# Fitting a minibinder to a helical face of shikimate kinase

How can a small protein cover nonpolar surface when charged groups lie all around it? On the target, shikimate kinase from Slackia, helices present alanine, leucine and proline among lysines, arginine and glutamates. Covering this site displaces water, which is costly for any charge left without a partner.

The binder is a helical minibinder of 72 residues. All structures and outcomes here come from computation, not from measurement.

Target sequence: MGTLSRNVFLVGFMGVGKTTVARRLARDLGVAAIDVDSFLQRKCGKDANQLFKQRGEKGLRRAESCAFAECCTMGPAVISCGEGIVVAPKNRGLLRNEGFTVLLESSAEGSLARVRSYKTRPLLASGCDTDKLWDDRKPLYEEVADVIVDVREKGTACVAHEIAEILKAEGVYRA

Starting binder sequence: SARELLREARRISMRIAALIDDQREFEKAYREYKEATEEAERLIAEGRDEEAERLIREKLLEHIEKYRPYEQ

In silico complex, binder last:
């Protein structure tokens, strides 16, 4: 059994498996896992789609930022972040100052291939230009990432193990 | 206890700061928060719990009240 010296944030484009990898990583390390979207849903009683419909995009982003900020104080833990968390500059500041950030990365095509239903993803359900969404978000993820982990053709266990070895090498996890 | 008081004050202070839309004002509130919490943690680590509780009340709770209007 070991400890984290800092929060570990998992960020990345939709479909890369952030929540699943975070839960496996936390289990493998014997530490807590927090999912920001799940925390938000418990606090508000609504998921992201419901919040978007009720409060618009600005209201959703504001609620996400509040939930994320609270999650940062609940650690150290492995924290899986919603895809849009990197849009607000203050959240990028929190990522830099409150932990160690792992970007889970695939190509836009590979990430979308893992998405099983577009119905639950408002931007994909709307038929948005996914290449443009990728191009707009990629620099933001790269700005905040301390390390980038490629998830292509890897299972959850393999990705979690790779992250665990990085955390040990960086002194973020001590057994 | 001082640690329980700090934990709650941290959580509330961060949530309220996150409501600040202006980036410069957010960064000011966050810096004030970090300075106060780091000093309180140092005092607790030194076994100076009563001093930590006074500092938490003087800095973090006042910080919370200063920025609470953004909750509206």
């Amino acid at each position: 059994m070991g400890t984290l010296s800092r929060n570990v944030f998992l960020v990345g484009f939709m479909g890369v498996g952030k929540t699943t990898v975070a839960r496996r990583l936390a289990r493998d390390l014997g530490v807590a896992a927090i999912d920001v979207d799940s925390f938000l849903q418990r606090k508000c009683g609504k998921d992201a789609n419901q919040l978007f419909k009720q409060r618009g995009e600005k209201g959703l982003r504001r609620a996400e930022s509040c939930a994320f900020a609270e999650c940062c104080t609940m650690g150290p833990a492995v924290i899986s972040c919603g895809e849009g968390i990197v849009v607000a500059p203050k959240n990028r500041g929190l990522l830099r100052n409150e932990g160690f950030t792992v970007l889970l990365e695939s190509s836009a095509e590979g990430s979308l291939a893992r998405v099983r239903s577009y119905k639950t993803r408002p931007l994909l359900a709307s038929g948005c230009d996914t290449d443009k969404l990728w191009d707009d978000r990629k620099p933001l993820y790269e700005e905040v990432a301390d390390v980038i982990v490629d998830v292509r053709e890897k299972g959850t266990a393999c990705v979690a193990h790779e992250i665990a070895e990085i955390l040990k090498a960086e002194g973020v996890y001590r057994a | 206890s001082a640690r329980e008081l700090l934990r709650e004050a941290r959580r509330i202070s961060m949530r309220i700061a996150a409501l600040i839309d202006d980036q410069r004002e957010f960064e000011k509130a966050y810096r004030e928060y970090k300075e106060a919490t780091e000093e309180a943690e140092r005092l607790i680590a030194e076994g100076r719990d009563e001093e930590a509780e006074r500092l938490i009340r003087e800095k973090l709770l006042e910080h919370i009240e200063k920025y609470r209007p953004y909750e509206q």

Each trial alters the best design so far, called the reference, and is compared with it. Target residues are always marked as such; all others belong to the binder.

## Helix 1 and the neighbouring loop and helix

Q: In trial 1, how does A18->G/Q23->E affect binding?

A: Favourably: predicted binding improves, and this variant becomes the reference. Near the end of helix 1, G18 gives up alanine's contact with target C66 but keeps the backbone hydrogen bond to target K90. On helix 2, E23 still meets target P89 but loses glutamine's packing and hydrogen bond with target K90. These losses do not explain the gain.

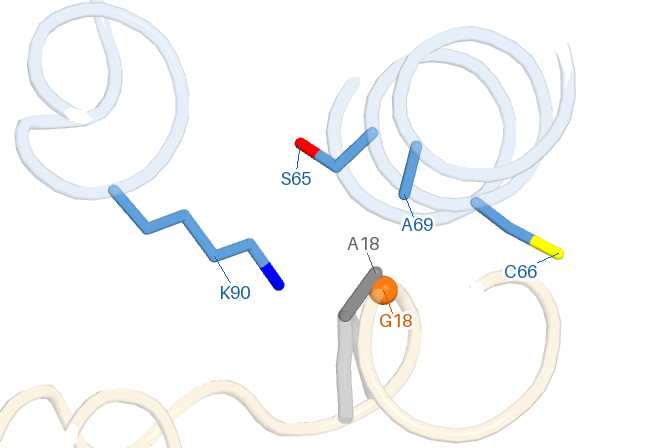
A18->G beside target S65, C66, A69 and K90, with the old side chain gray, the new one orange and target residues blue. In every panel, a dashed line is a polar contact in that particular model; the discussion ignores those that don't recur across predictions.

Q: Is trial 2, R11->Y/D21->F, better, worse or a tie?

A: Worse, by prediction. Y11 hydrogen-bonds to target E70 and touches target M74, but arginine's salt bridge to that glutamate is gone. In the loop, F21 trades a salt bridge with target R62 for packing against target R62 and C66. R10 and L19 also lose contacts. The new packing may not repay the loss of charge pairing.

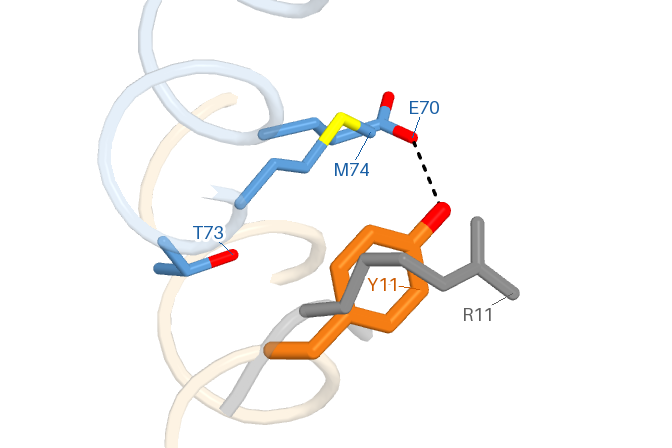
R11->Y beside target E70, T73 and M74.

Q: Would G18->A/K34->R, trial 3, strengthen binding?

A: No, it is predicted to weaken. A18 regains its contact with target C66, and R15 gains a salt bridge to target E70. On helix 2, however, R34 only grazes target N97 and E98, losing lysine's salt bridge to the latter. Keeping a charge does not guarantee keeping its partner, though either change could be responsible.

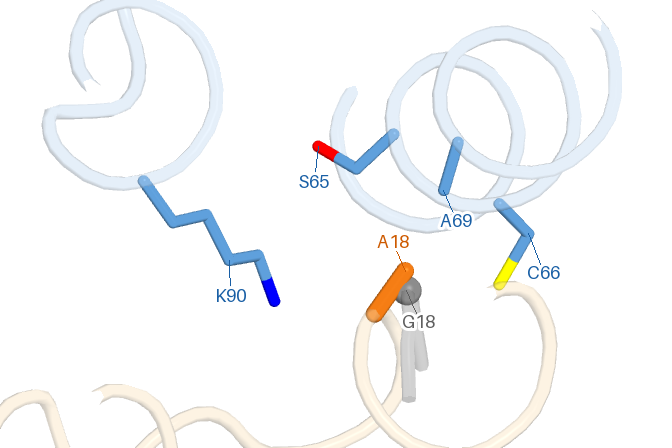
G18->A beside target S65, C66, A69 and K90.

Q: Trial 4, R15->Y/L19->I, binds about as well as the reference: true or false?

A: False; modelled binding is far worse. Y15 removes a positive charge near target K43 and rests against target K43 and C66, but loses arginine's contact with target E70. I19 still touches target R62 and C66, without leucine's backbone hydrogen bond to the former. Isoleucine branches close to the backbone and may suit this helix end poorly.

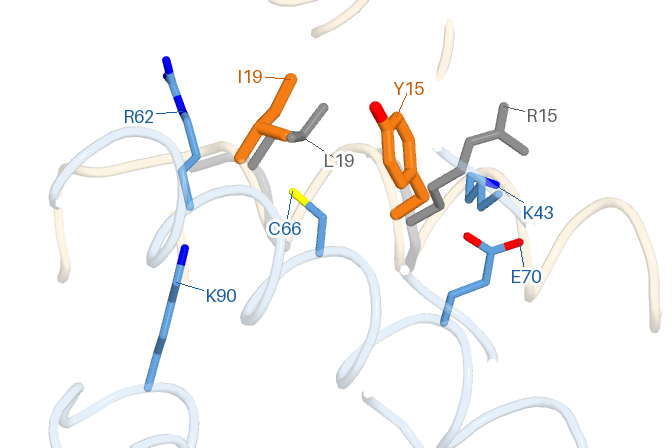
R15->Y/L19->I among target K43, R62, C66, E70 and K90.

Q: What does R11->M/A17->G do to binding in trial 5?

A: Predicted binding suffers greatly. M11 lies against target E70 but cannot form arginine's salt bridge. Position 17 only brushes target K90 before and after. The missing charge is a plausible cause, and a second glycine beside G18 may also loosen the helix.

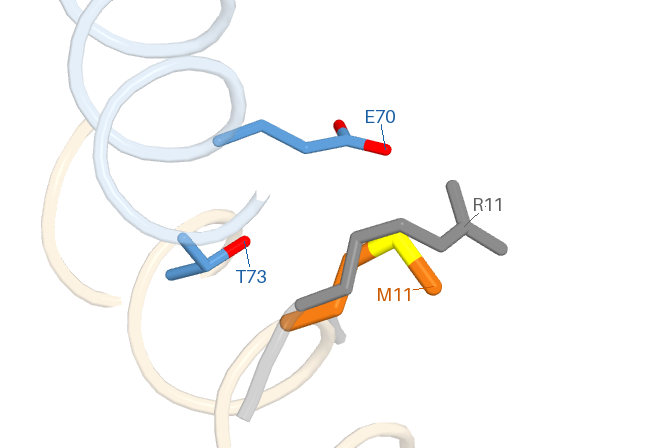
R11->M beside target E70 and T73.

Q: Better, worse or a tie: where does trial 6, M14->Y/G18->I, fall?

A: Far worse, as computed. In the reference, M14 nestles against target A69, T73 and L94, while the G18 backbone bonds to target K90. The variant cannot be placed reliably, so its contacts are unknown. Both changes add bulk, which suggests crowding along helix 1.

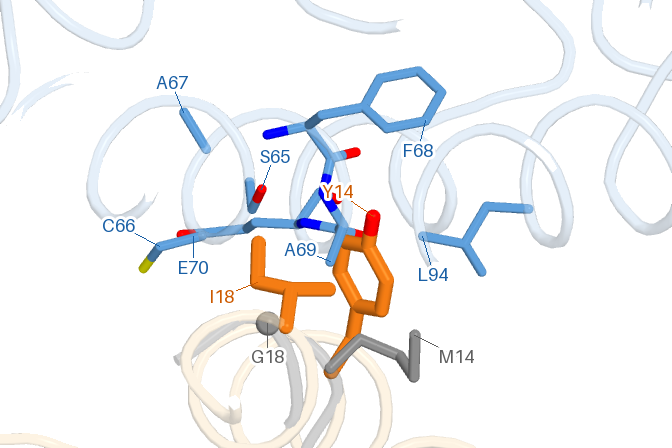
M14->Y/G18->I laid onto the reference's pose, near target S65, C66, A69, E70 and L94.

Q: If the binder carries R15->K/K34->E, as in trial 7, does it bind more strongly?

A: No, it is expected to bind much more weakly. K15 keeps contact with target C66 but not target E70. At position 34, the salt bridge with target E98 gives way to two neighbouring negative charges. Repulsion probably contributes, although the trial does not separate the changes.

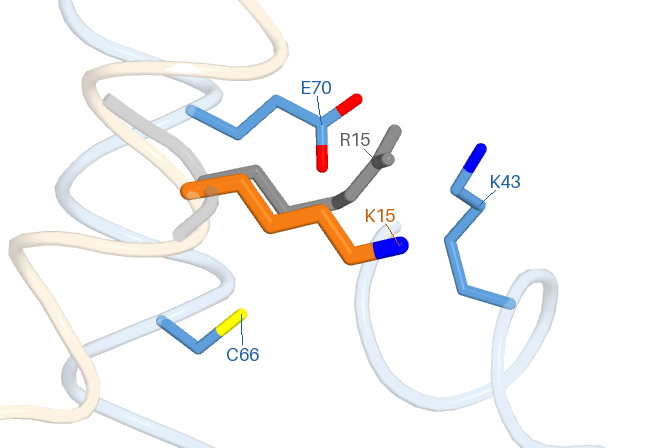
R15->K beside target K43, C66 and E70.

Q: Is it true that trial 8, R10->L/E23->I, roughly matches the reference?

A: No, its predicted binding is far worse. In the reference, R10 on helix 1 touches target T73 and E23 touches target P89. No trustworthy arrangement emerges for the variant, so contacts cannot show which change does the damage.

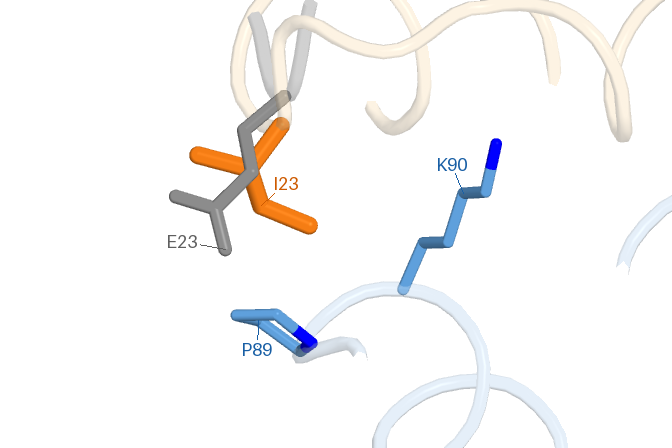
E23->I beside target P89 and K90.

Q: What is the effect of R11->L/F26->Y in trial 9?

A: Strongly unfavourable for modelled binding. L11 touches target E70 without the salt bridge. On helix 2, Y26 keeps phenylalanine's contact with target K90 but loses target L94. The added hydroxyl may fit this nonpolar spot badly, and once again a setback accompanies the removal of R11.

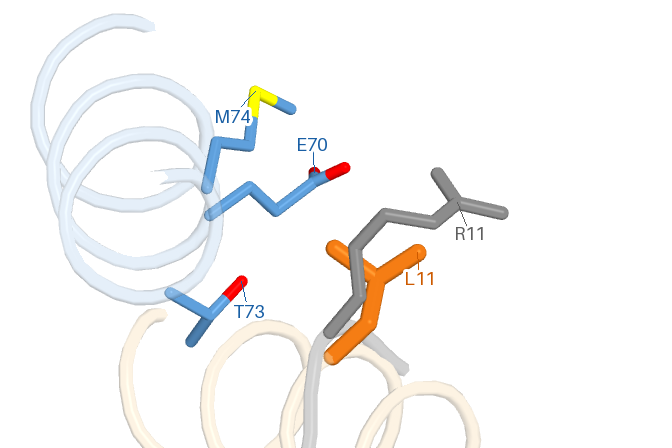
R11->L beside target E70, T73 and M74.

## Around the turn from helix 1 to helix 2

Q: Does trial 10, A17->T/T37->S, come out better, worse or tied?

A: Better in the prediction, and both changes enter the reference. A17 only skims target K90, and T17 has no lasting target contact. Neither residue at position 37, farther along helix 2, has one either. The contacts leave this improvement unexplained.

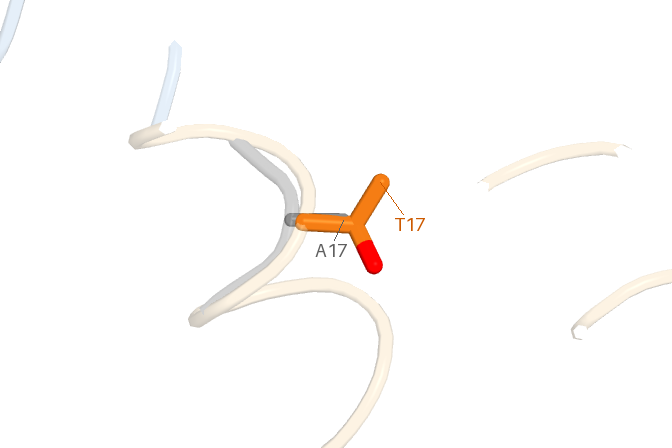
A17->T, with no target residue close enough to be drawn.

Q: Would binding get stronger with L19->A/E23->M, trial 11?

A: Yes, it is predicted to, and both changes are carried forward. A19 gives up leucine's packing against target R62 and C66 and its backbone hydrogen bond, leaving only faint contact. M23 keeps target P89 and adds target K90. Flexible methionine may suit the proline ring and lysine's hydrocarbon stem, but its contribution is not isolated.

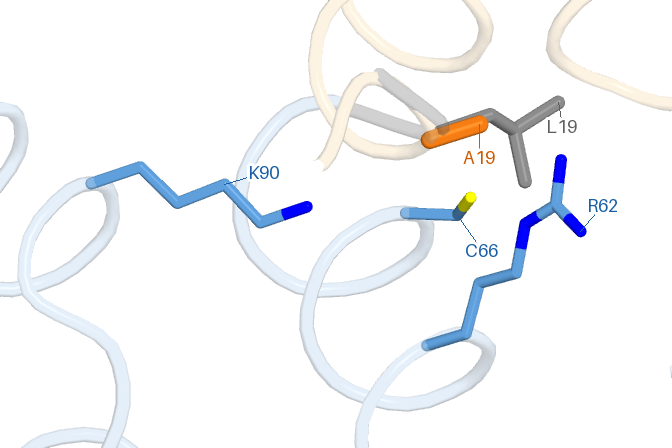
L19->A beside target R62, C66 and K90.

## The middle of helix 1, with helices 2 and 3

Q: True or false: trial 12, R15->Q/Y70->L, and the reference bind about equally?

A: False; the variant is computed to bind worse. Q15 replaces a like-charge encounter with a hydrogen bond to target K43, but loses target E70. On helix 3, L70 drops tyrosine's backbone hydrogen bond with target R62. D21 also loses its salt bridge, which in this reference is with target K90. These losses seem to outweigh the new bond.

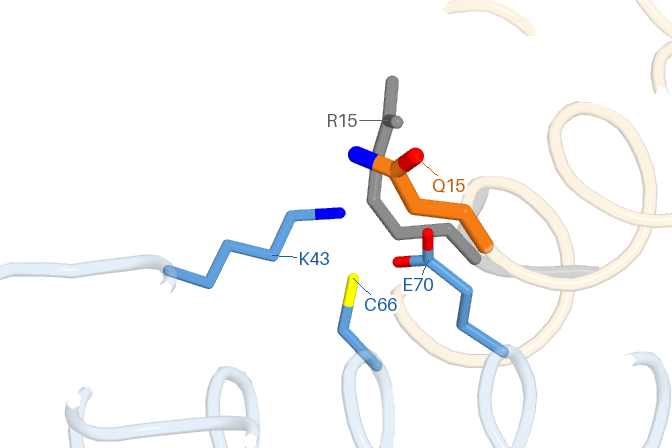
R15->Q beside target K43, C66 and E70.

Q: How does binding respond to M14->F/E71->M in trial 13?

A: It suffers badly in the prediction. M14 sits against target A69 and T73 in the reference, whereas E71 on helix 3 hardly reaches target R62. The variant has no dependable placement. As with tyrosine earlier, a rigid ring may not fit where methionine does.

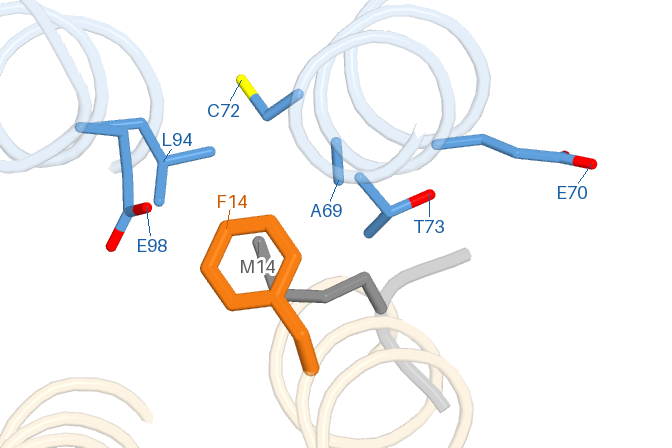
M14->F among target A69, T73, L94 and E98.

Q: How does trial 14, R15->F/Y30->D, rate: better, worse or a tie?

A: Far worse by computation, with no reliable bound arrangement. The changes remove an arginine that lies along target C66 and E70, and a tyrosine that covers target L94, N97 and E98 and hydrogen-bonds to the last. Aspartate would offer less surface and could repel that glutamate.

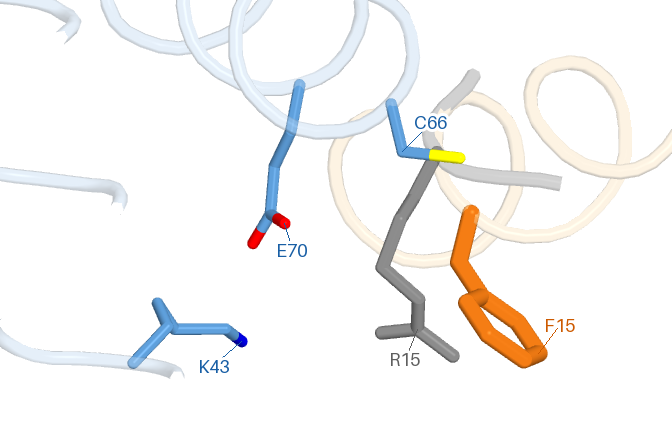
R15->F laid onto the reference's pose, near target K43, C66 and E70.

Q: Does M14->E/Y33->E, trial 15, make binding stronger?

A: No, predicted binding weakens sharply, and the variant's position is uncertain. In the reference, Y33 on helix 2 scarcely meets target T73, while M14 packs against target A69 and T73. Glutamate at 14 might bury a charge, and both new acids could be repelled by target E70 and E98.

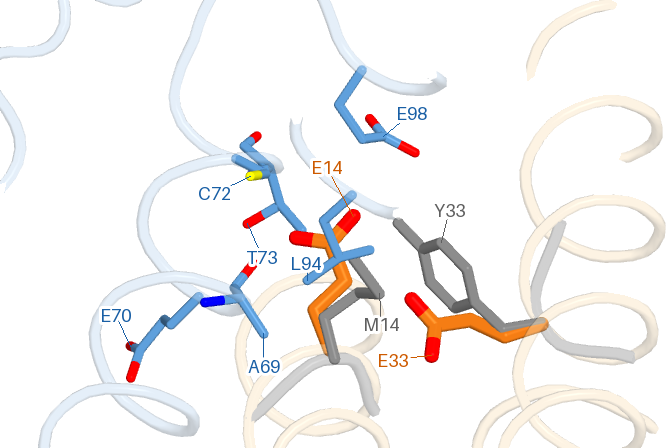
M14->E/Y33->E laid onto the reference's pose, near target A69, E70, T73, L94 and E98.

## The face of helix 2 and its neighbours

Q: Trial 16, I20->E/Y30->H, leaves binding about equal: true or false?

A: False; modelled binding is far worse. In the loop, E20 retains the backbone hydrogen bond to target K90. H30 still touches target L94 and bonds to target E98, but loses tyrosine's packing against target N97 and E98. R15 and Y70 lose contacts too. Preserving hydrogen bonds at the changed positions is apparently not enough.

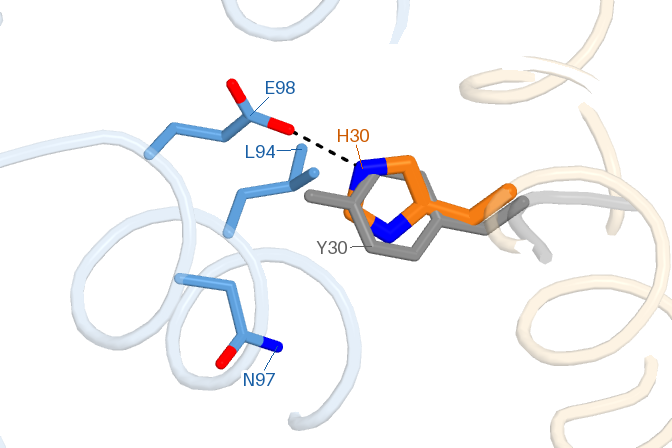
Y30->H beside target L94, N97 and E98.

Q: What effect does I20->V/F26->W have in trial 17?

A: A neutral one: predicted binding is about the same, so the reference stays. V20 keeps the backbone bond to target K90, and W26 adds target G93 to phenylalanine's contacts. Elsewhere, M14 reaches target E98 and R15 pairs with target E70, while R11 loses target M74. Added contacts need not mean a better design.

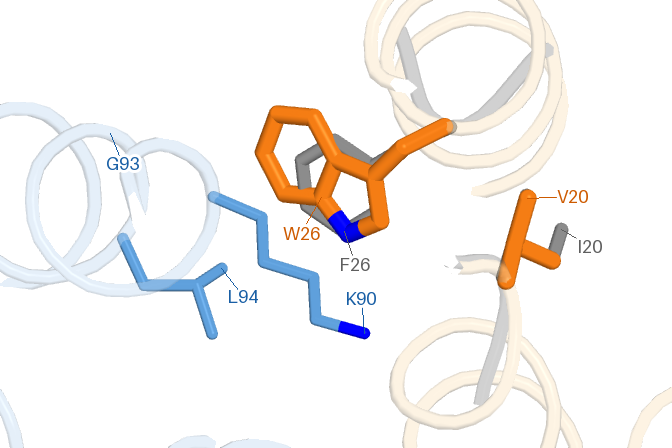
I20->V/F26->W beside target K90, G93 and L94.

Q: Is R11->N/K34->Y, trial 18, better, worse or level?

A: Far worse, as predicted. N11 hydrogen-bonds to target E70 and T73, and Y34 makes only glancing contact with target E98. Both positions lose their salt bridges, and R15 leaves target C66, although M14 gains target E98. Neutral polar groups appear to be poor substitutes for these charges.

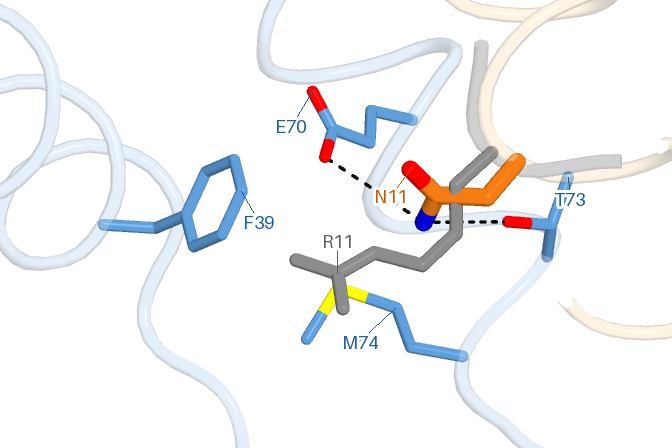
R11->N among target F39, E70, T73 and M74.

## The whole interface

The best design is the one from trial 11. It carries A17->T/A18->G/L19->A/Q23->M/T37->S relative to the start and is predicted to bind far better, with a confidently modelled interface.

Final binder sequence: SARELLREARRISMRITGAIDDMREFEKAYREYKEASEEAERLIAEGRDEEAERLIREKLLEHIEKYRPYEQ

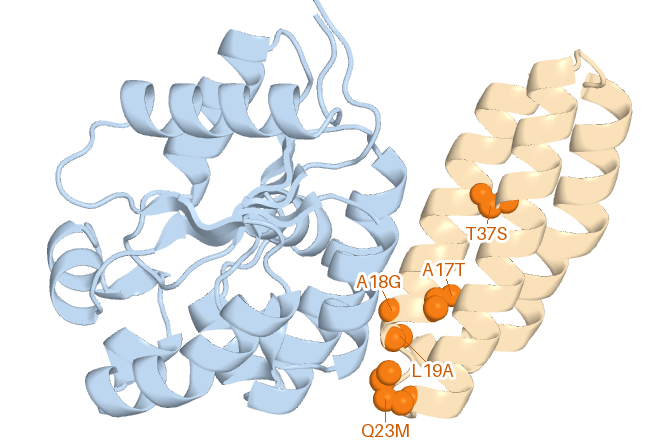
The final complex, with the target pale blue, the binder pale orange and side chains that differ from the start as orange spheres.

Because the changes come in pairs, advice on any single position is an inference. The predictions favour a largely nonpolar centre: flexible M14 against target A69 and T73, M23 against target P89 and K90, and phenylalanine or tryptophan at 26 over target K90 and L94. Y30 extends this surface, combining a broad ring with a hydrogen bond to target E98.

Around the centre, they favour R11 and R15 beside target E70, and K34 paired with target E98. At the turn, they favour glycine at 18 and accept alanine at 19, while D21 and the backbone at 18 and 20 engage target K90. Y70 adds a backbone hydrogen bond with target R62. The predictions argue against rings or an acid at 14, bulk at 18, shorter side chains at 30, and removing or reversing the positive charges that face the target's glutamates.